A binder for this site has to cover exposed hydrophobic side chains on a helix while also accommodating a glutamine among them and a charged glutamate nearby. Nonpolar surface generally benefits from burial, whereas polar groups need new partners when they lose their water. The target is a DUF4158 domain-containing protein from Alphaproteobacteria, and the binder is a nanobody.

Target sequence: MTELIPEEIETLRMVAGQVPRRTGVVQMICLMQLTAFGFCTPEEPPRLTPLGVEQLEASTGTVDFLSRRQS

Starting nanobody: EVQLVESGGGLVQPGGSLTLSCAASGFTSPINFAAWYRQAPGKKRELVAGVNAGITALYMDSVKGRFTISRDNAKNSVYLQMNSLRAEDTAVYYCAAVAPNPGGIIEKYWGQGTLVTVSS

In silico complex, binder last:
Amino acid sequence: MTELIPEEIETLRMVAGQVPRRTGVVQMICLMQLTAFGFCTPEEPPRLTPLGVEQLEASTGTVDFLSRRQS
Amino acid sequence: EVQLVESGGGLVQPGGSLTLSCAASGFTSPINFAAWYRQAPGKKRELVAGVNAGITALYMDSVKGRFTISRDNAKNSVYLQMNSLRAEDTAVYYCAAVAPNPGGIIEKYWGQGTLVTVSS
Repeated sequence: MTELIPEEIETLRMVAGQVPRRTGVVQMICLMQLTAFGFCTPEEPPRLTPLGVEQLEASTGTVDFLSRRQS
Repeated sequence: EVQLVESGGGLVQPGGSLTLSCAASGFTSPINFAAWYRQAPGKKRELVAGVNAGITALYMDSVKGRFTISRDNAKNSVYLQMNSLRAEDTAVYYCAAVAPNPGGIIEKYWGQGTLVTVSS
């Protein structure tokens, strides 16, 4: 699992719907990285990939609700 | 062996300029994302600027207009041009890259850091 800075983890949580969406340059930079990593889809709105779900759980220990939306 | 090595740090007066370089070696594929981070004494590491595989570059507001991130794919290098430096820019600067490893798995790589000191 990749070690992410707090802003990158918060952006994963935003994409997962765990926190309110925010717009700002820090979120945009973080999203570019997460998309390049394959954690997020390139679409608008972005969604977590299965790898992104694993990374979010590793970084926060939070149960992934994205799997419920896809199933 | 995949490596990122930063260089170009040093002591500079306020208002001065420095160019940081991040040399990437051992990569078998283009870097998908690169960014500069910095960590001032007693503070957490923070984003400075990022650039994707295309040419989209984004900057934190604290450095926008003063710093420029760029890539040279032929040299497999990432740069940070820093102008109009201020004391608050003093930090260890780290380069990071997101790219496939030789086995095709995408990983994040970090450099060792280069110190920038802005002091009168």

All structures and effects on binding described here are computed predictions, not laboratory measurements. Residues are numbered sequentially along each chain, without an antibody numbering scheme.

## Candidate 1: L58D

Leu58, in the binder's CDR2, rests against target Met28, Ile29 and Met32. Changing it to aspartate is predicted to be damaging. Asp58 reaches only Ile29, and a short, charged side chain probably makes a poor cover for this hydrophobic patch.

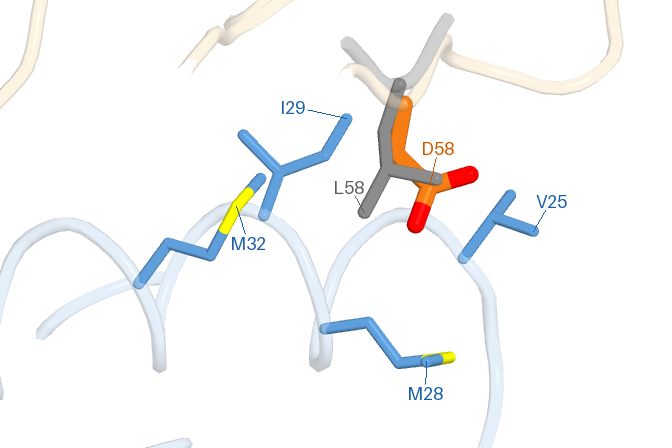
L58D, with the old side chain gray, the new one orange, and target Val25, Met28, Ile29 and Met32 blue. Throughout, dashed lines are the polar contacts of just the one model drawn; the description keeps to bonds found in a majority of the models.

## Candidate 2: F33S

Phe33 in CDR1 lies across target Ile29, Met32 and Gln33. With serine there, the nanobody is less likely to bind, by the model. Ser33 hydrogen-bonds to Gln33, but binder Tyr37 and Lys108 stop doing so. The change seems to give up aromatic packing merely to exchange polar partners.

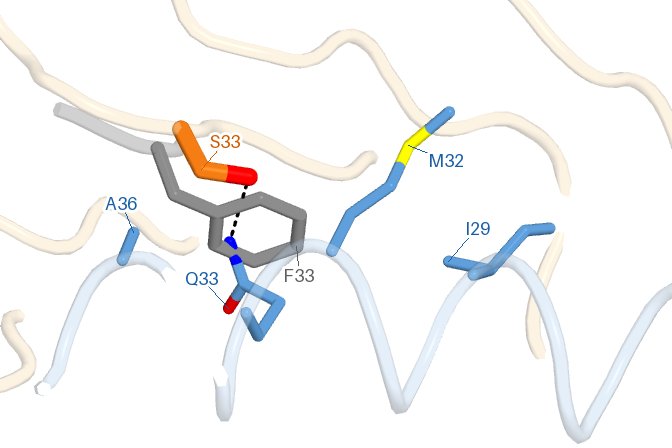
F33S beside target Ile29, Met32, Gln33 and Ala36.

## Candidate 3: F33M+V98A

Binder Phe33 becomes methionine, while alanine replaces Val98, a CDR3 residue touching target Gln33, Ala36 and Phe37. The pair is far inferior by the score. The model cannot place this nanobody reliably; lost packing at two central positions is a plausible cause, though their effects cannot be separated.

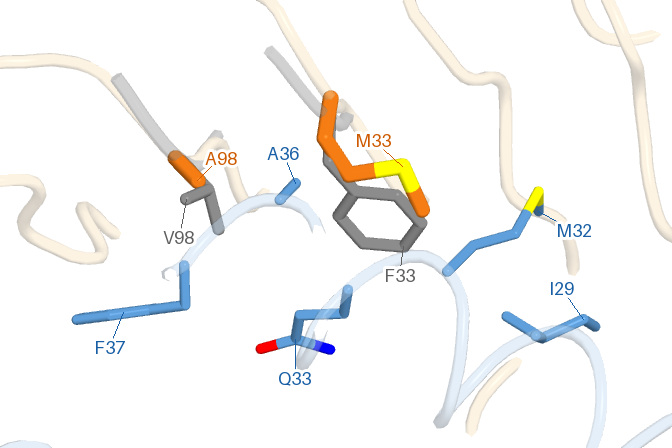
F33M+V98A laid onto the earlier design's pose, with target Ile29, Met32, Gln33, Ala36 and Phe37.

## Candidate 4: Y59E

Tyr59 in CDR2 only grazes target Val25 and Ile29. Glutamate here is predicted to be advantageous, and this becomes the best design so far. Glu59 just brushes Val25, while binder Met60 gains contact with Ile29 and binder Lys108 loses its packing against target Gln33. The benefit may be indirect, since Glu59's own contacts do not explain it.

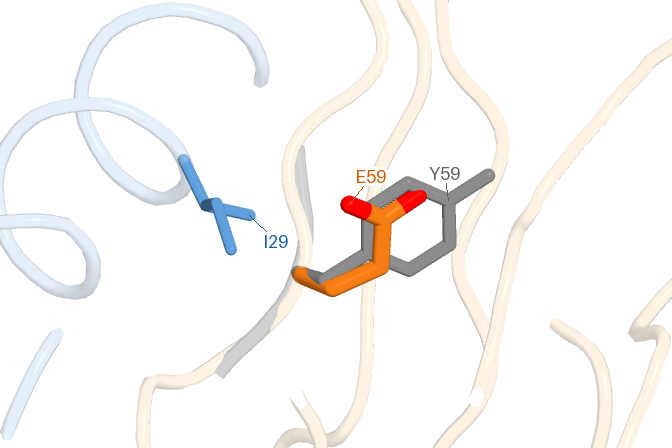
Y59E near target Ile29.

## Candidate 5: N32L+E107I

Asn32 in CDR1 sits against target Ala36, and Glu107 in CDR3 skims target Phe37. Changing them to leucine and isoleucine makes the design more likely to bind, by the model, so both are carried forward with Y59E. The contacts stay the same. Nonpolar side chains may suit this hydrophobic edge better, but neither change can be credited alone.

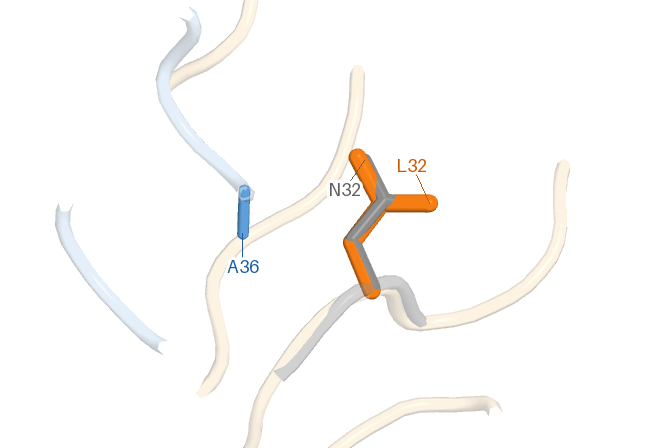
N32L beside target Ala36.

## Candidate 6: V98S

Serine replaces binder Val98, which nestles among target Gln33, Ala36 and Phe37. The change is predicted to be severely damaging. Ser98 hydrogen-bonds to Gln33 and still meets Phe37, but both it and binder Leu32 are out of contact with Ala36. The hydrogen bond apparently cannot replace valine's nonpolar bulk.

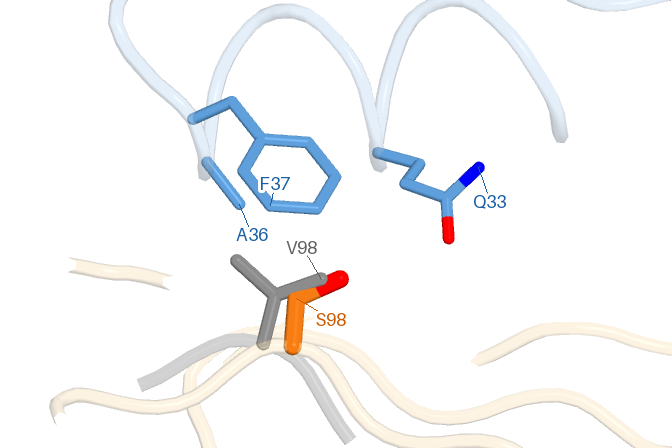
V98S with target Gln33, Ala36 and Phe37.

## Candidate 7: L32D

The binder's new Leu32, lying against target Ala36, becomes aspartate. By the score, this is inferior to the best design so far. Asp32 still touches Ala36, which suggests a chemical mismatch: a methyl group offers a carboxylate nothing in return for displaced water.

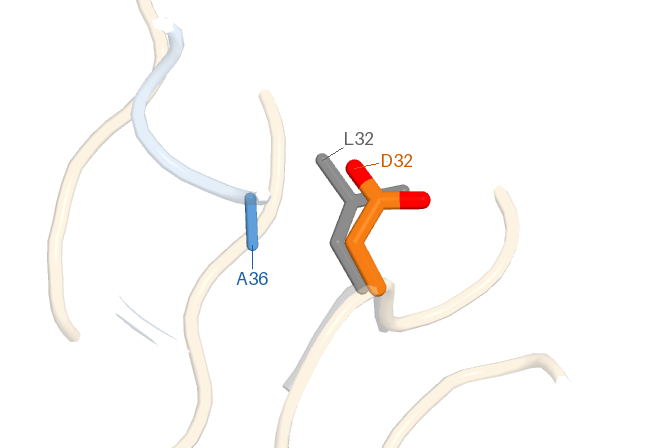
L32D next to target Ala36.

## Candidate 8: K108N

Lys108 in CDR3 forms a salt bridge with target Glu8, hydrogen-bonds to Gln33 and leans on Phe37. Asparagine leaves the design less likely to bind, by the model. Only the Phe37 contact survives, and binder Val98 also loses contact with Gln33. Asparagine probably lacks both the reach and the charge needed here.

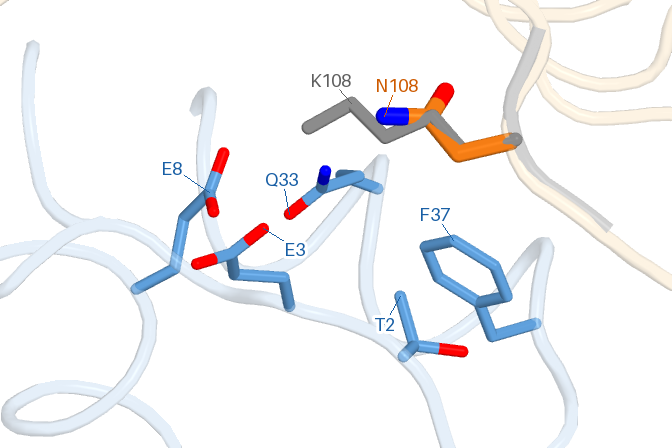
K108N with target Thr2, Glu3, Glu8, Gln33 and Phe37.

## Candidate 9: F33L+K108T

Leucine replaces binder Phe33, which covers target Ile29, Met32 and Gln33, and threonine replaces Lys108, the partner of target Glu8. Together they are predicted to be highly damaging. No dependable binding arrangement emerges. Removing both the ring and the charge may be responsible, but there are no contacts to confirm it.

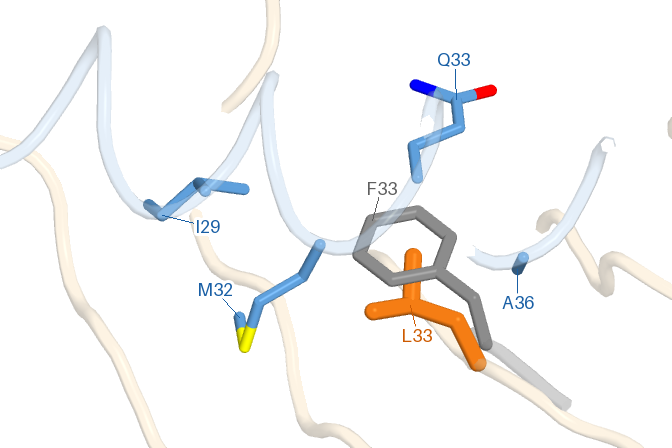
F33L laid onto the earlier design's pose, with target Ile29, Met32, Gln33 and Ala36.

## Candidate 10: E59Y

Binder Glu59, in marginal contact with target Val25, reverts to tyrosine. The reversal is inferior by the score. Tyr59 again grazes Val25 and Ile29, and binder Leu58 regains a contact with target Met32. The result agrees with candidate 4, although the contacts still offer no clear reason to prefer glutamate.

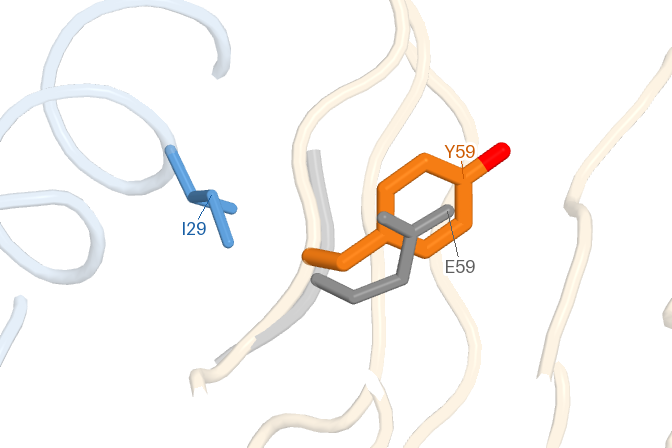
E59Y near target Ile29.

## Candidate 11: V51I

Val51 in CDR2 hardly reaches target Met32. Isoleucine is predicted to be tolerated, with no clear gain, so valine stays. Ile51 is just as peripheral, though binder Leu58 again meets Met32. The extra carbon presumably finds little to cover.

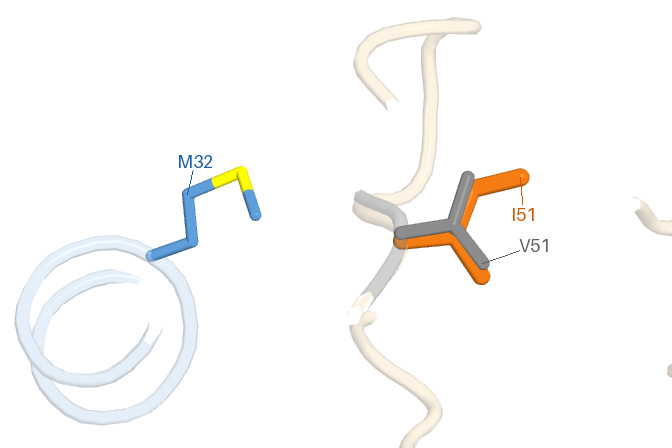
V51I near target Met32.

## Candidate 12: I106Y

Ile106 in CDR3 presses against target Phe37. By the model, a tyrosine there makes the nanobody less likely to bind. Tyr106 keeps the Phe37 contact, but binder Val98 loses its contact with target Gln33, so the larger ring may disturb the neighboring fit.

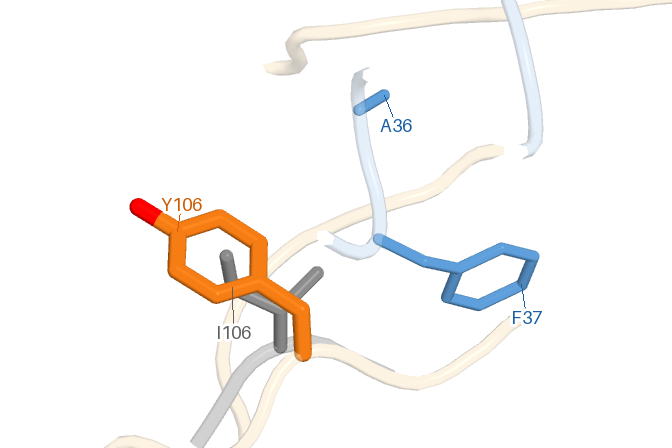
I106Y beside target Ala36 and Phe37.

## Candidate 13: T56L+E59Y

Thr56 in CDR2, which touches target Met32, becomes leucine, and the binder's peripheral Glu59 returns to tyrosine. This combination is inferior by the score. Binder Leu56 and Leu58 both contact Met32, while Met60 loses target Ile29. Because E59Y is unfavorable alone, the effect of T56L remains unresolved.

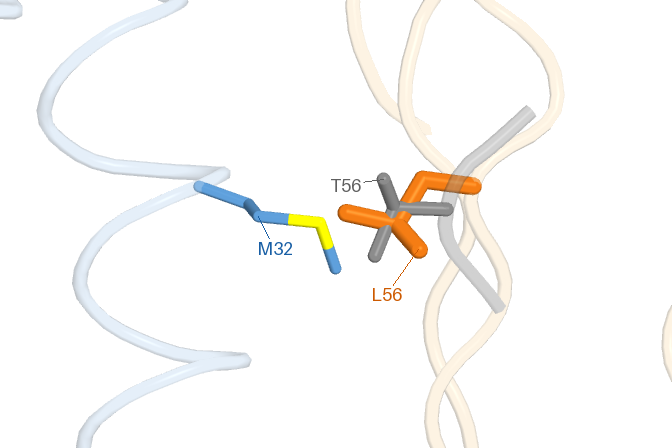
T56L beside target Met32.

## Candidate 14: K108R

Arginine replaces binder Lys108, which engages target Glu8, Gln33 and Phe37. The change is predicted to be advantageous and joins the best design so far. Arg108 preserves those interactions, adds packing against Gln33 and hydrogen-bonds to the backbone of target Glu3. Binder Leu58 also regains target Met32. Arginine's longer reach and additional hydrogen-bond donors probably let it serve the target's loop and helices at once.

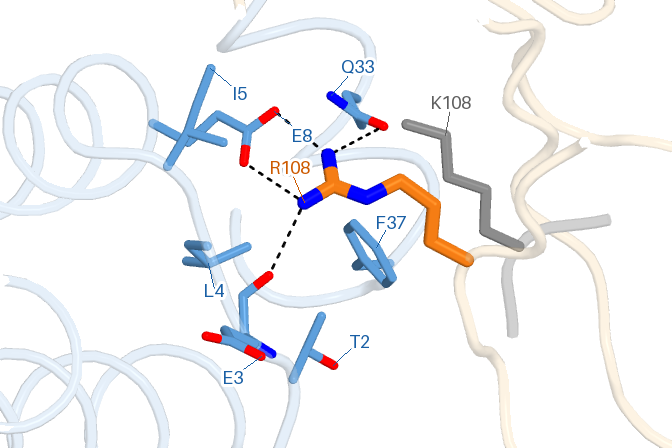
K108R with target Glu3, Ile5, Glu8, Gln33 and Phe37.

## Candidate 15: G50R

Gly50 in CDR2 makes only glancing contact with target Ile29 and Met32. With arginine here, the design is far less likely to bind, by the model. The predicted complex is too uncertain to read. Since the surrounding binder residues already cover this patch, there may be no room for a large, charged side chain.

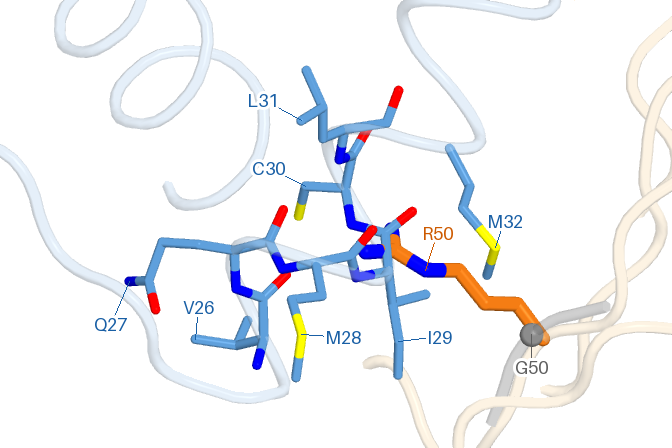
G50R laid onto the earlier design's pose, with target residues Val26 through Met32.

## Candidate 16: I106V+R108K

Binder Ile106, against target Phe37, shrinks to valine, and Arg108, which spans target Glu3, Glu8, Gln33 and Phe37, reverts to lysine. The pair is predicted to be damaging. Val106 still touches Phe37, but Lys108 lacks the bond to Glu3 and the packing against Gln33. Undoing K108R could account for the decline, leaving valine's effect unknown.

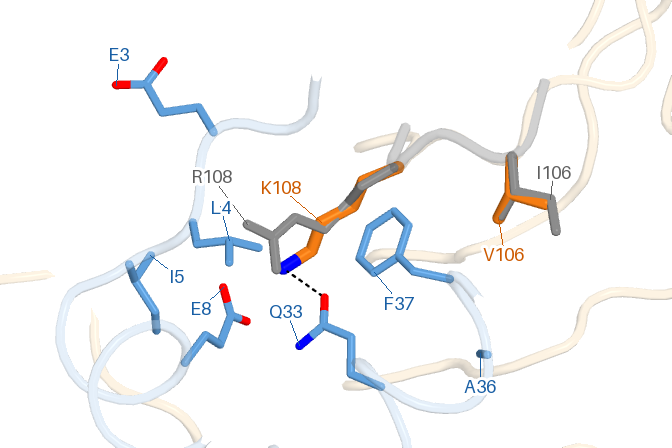
I106V+R108K with target Glu3, Glu8, Gln33, Ala36 and Phe37.

## Candidate 17: V98N

Asparagine takes the place of binder Val98 amid target Gln33, Ala36 and Phe37. The result is inferior by the score. Asn98 hydrogen-bonds to Gln33 and touches Ala36 but loses Phe37. Binder Tyr37 also loses target Ile5 and its bond to Gln33, and binder Arg108 no longer packs against Gln33. As with serine, a new polar contact seems to cost more than it brings.

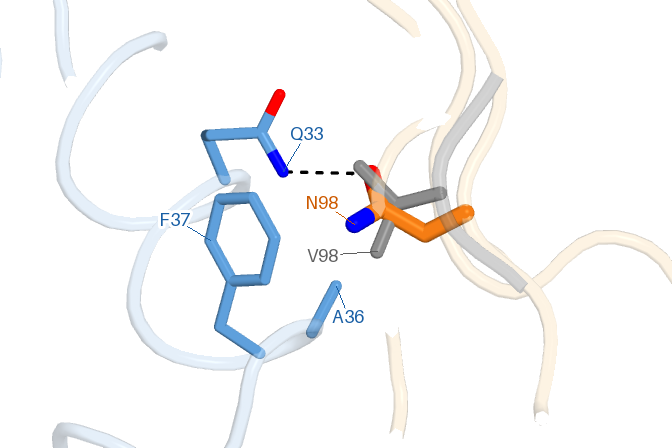
V98N with target Gln33, Ala36 and Phe37.

## The resulting design

The best design overall is candidate 14, which carries N32L+Y59E+E107I+K108R. It is far superior to the start by the score, and its interface is predicted with confidence.

Final nanobody: EVQLVESGGGLVQPGGSLTLSCAASGFTSPILFAAWYRQAPGKKRELVAGVNAGITALEMDSVKGRFTISRDNAKNSVYLQMNSLRAEDTAVYYCAAVAPNPGGIIIRYWGQGTLVTVSS

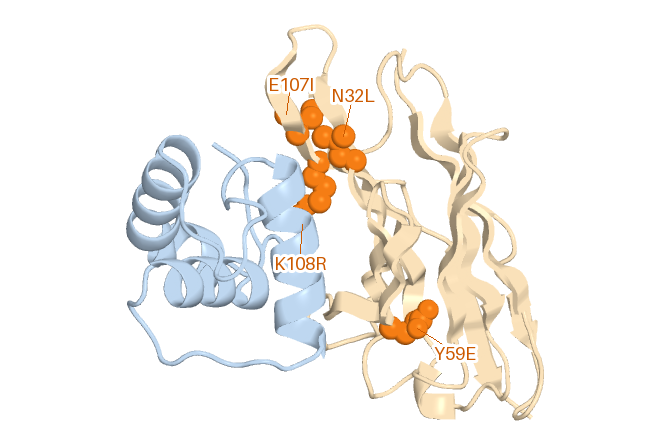
The final complex, with the target pale blue, the binder pale orange and the side chains that differ from the start as orange spheres.

The predictions favor a hydrophobic cover for the target helix: an aromatic Phe33 and an aliphatic Leu58 over target Ile29 and Met32, with Val98 and Ile106 against target Phe37. Leucine at binder position 32 suits target Ala36 better than aspartate does. The favored polar partners are framework Tyr37 and a long, positive side chain at binder position 108, both engaging target Glu8 and Gln33. Arginine, which also reaches the target's Glu3 backbone, is the best of those tried there. Glutamate is preferred to tyrosine at binder position 59, for reasons the contacts leave open.

On the binder, the predictions argue against small polar or acidic replacements at positions 33, 58 and 98, a short neutral residue at 108, tyrosine at 106 and arginine in place of Gly50. They favor a new hydrogen bond when it adds to the existing packing, and disfavor one gained by giving that packing up.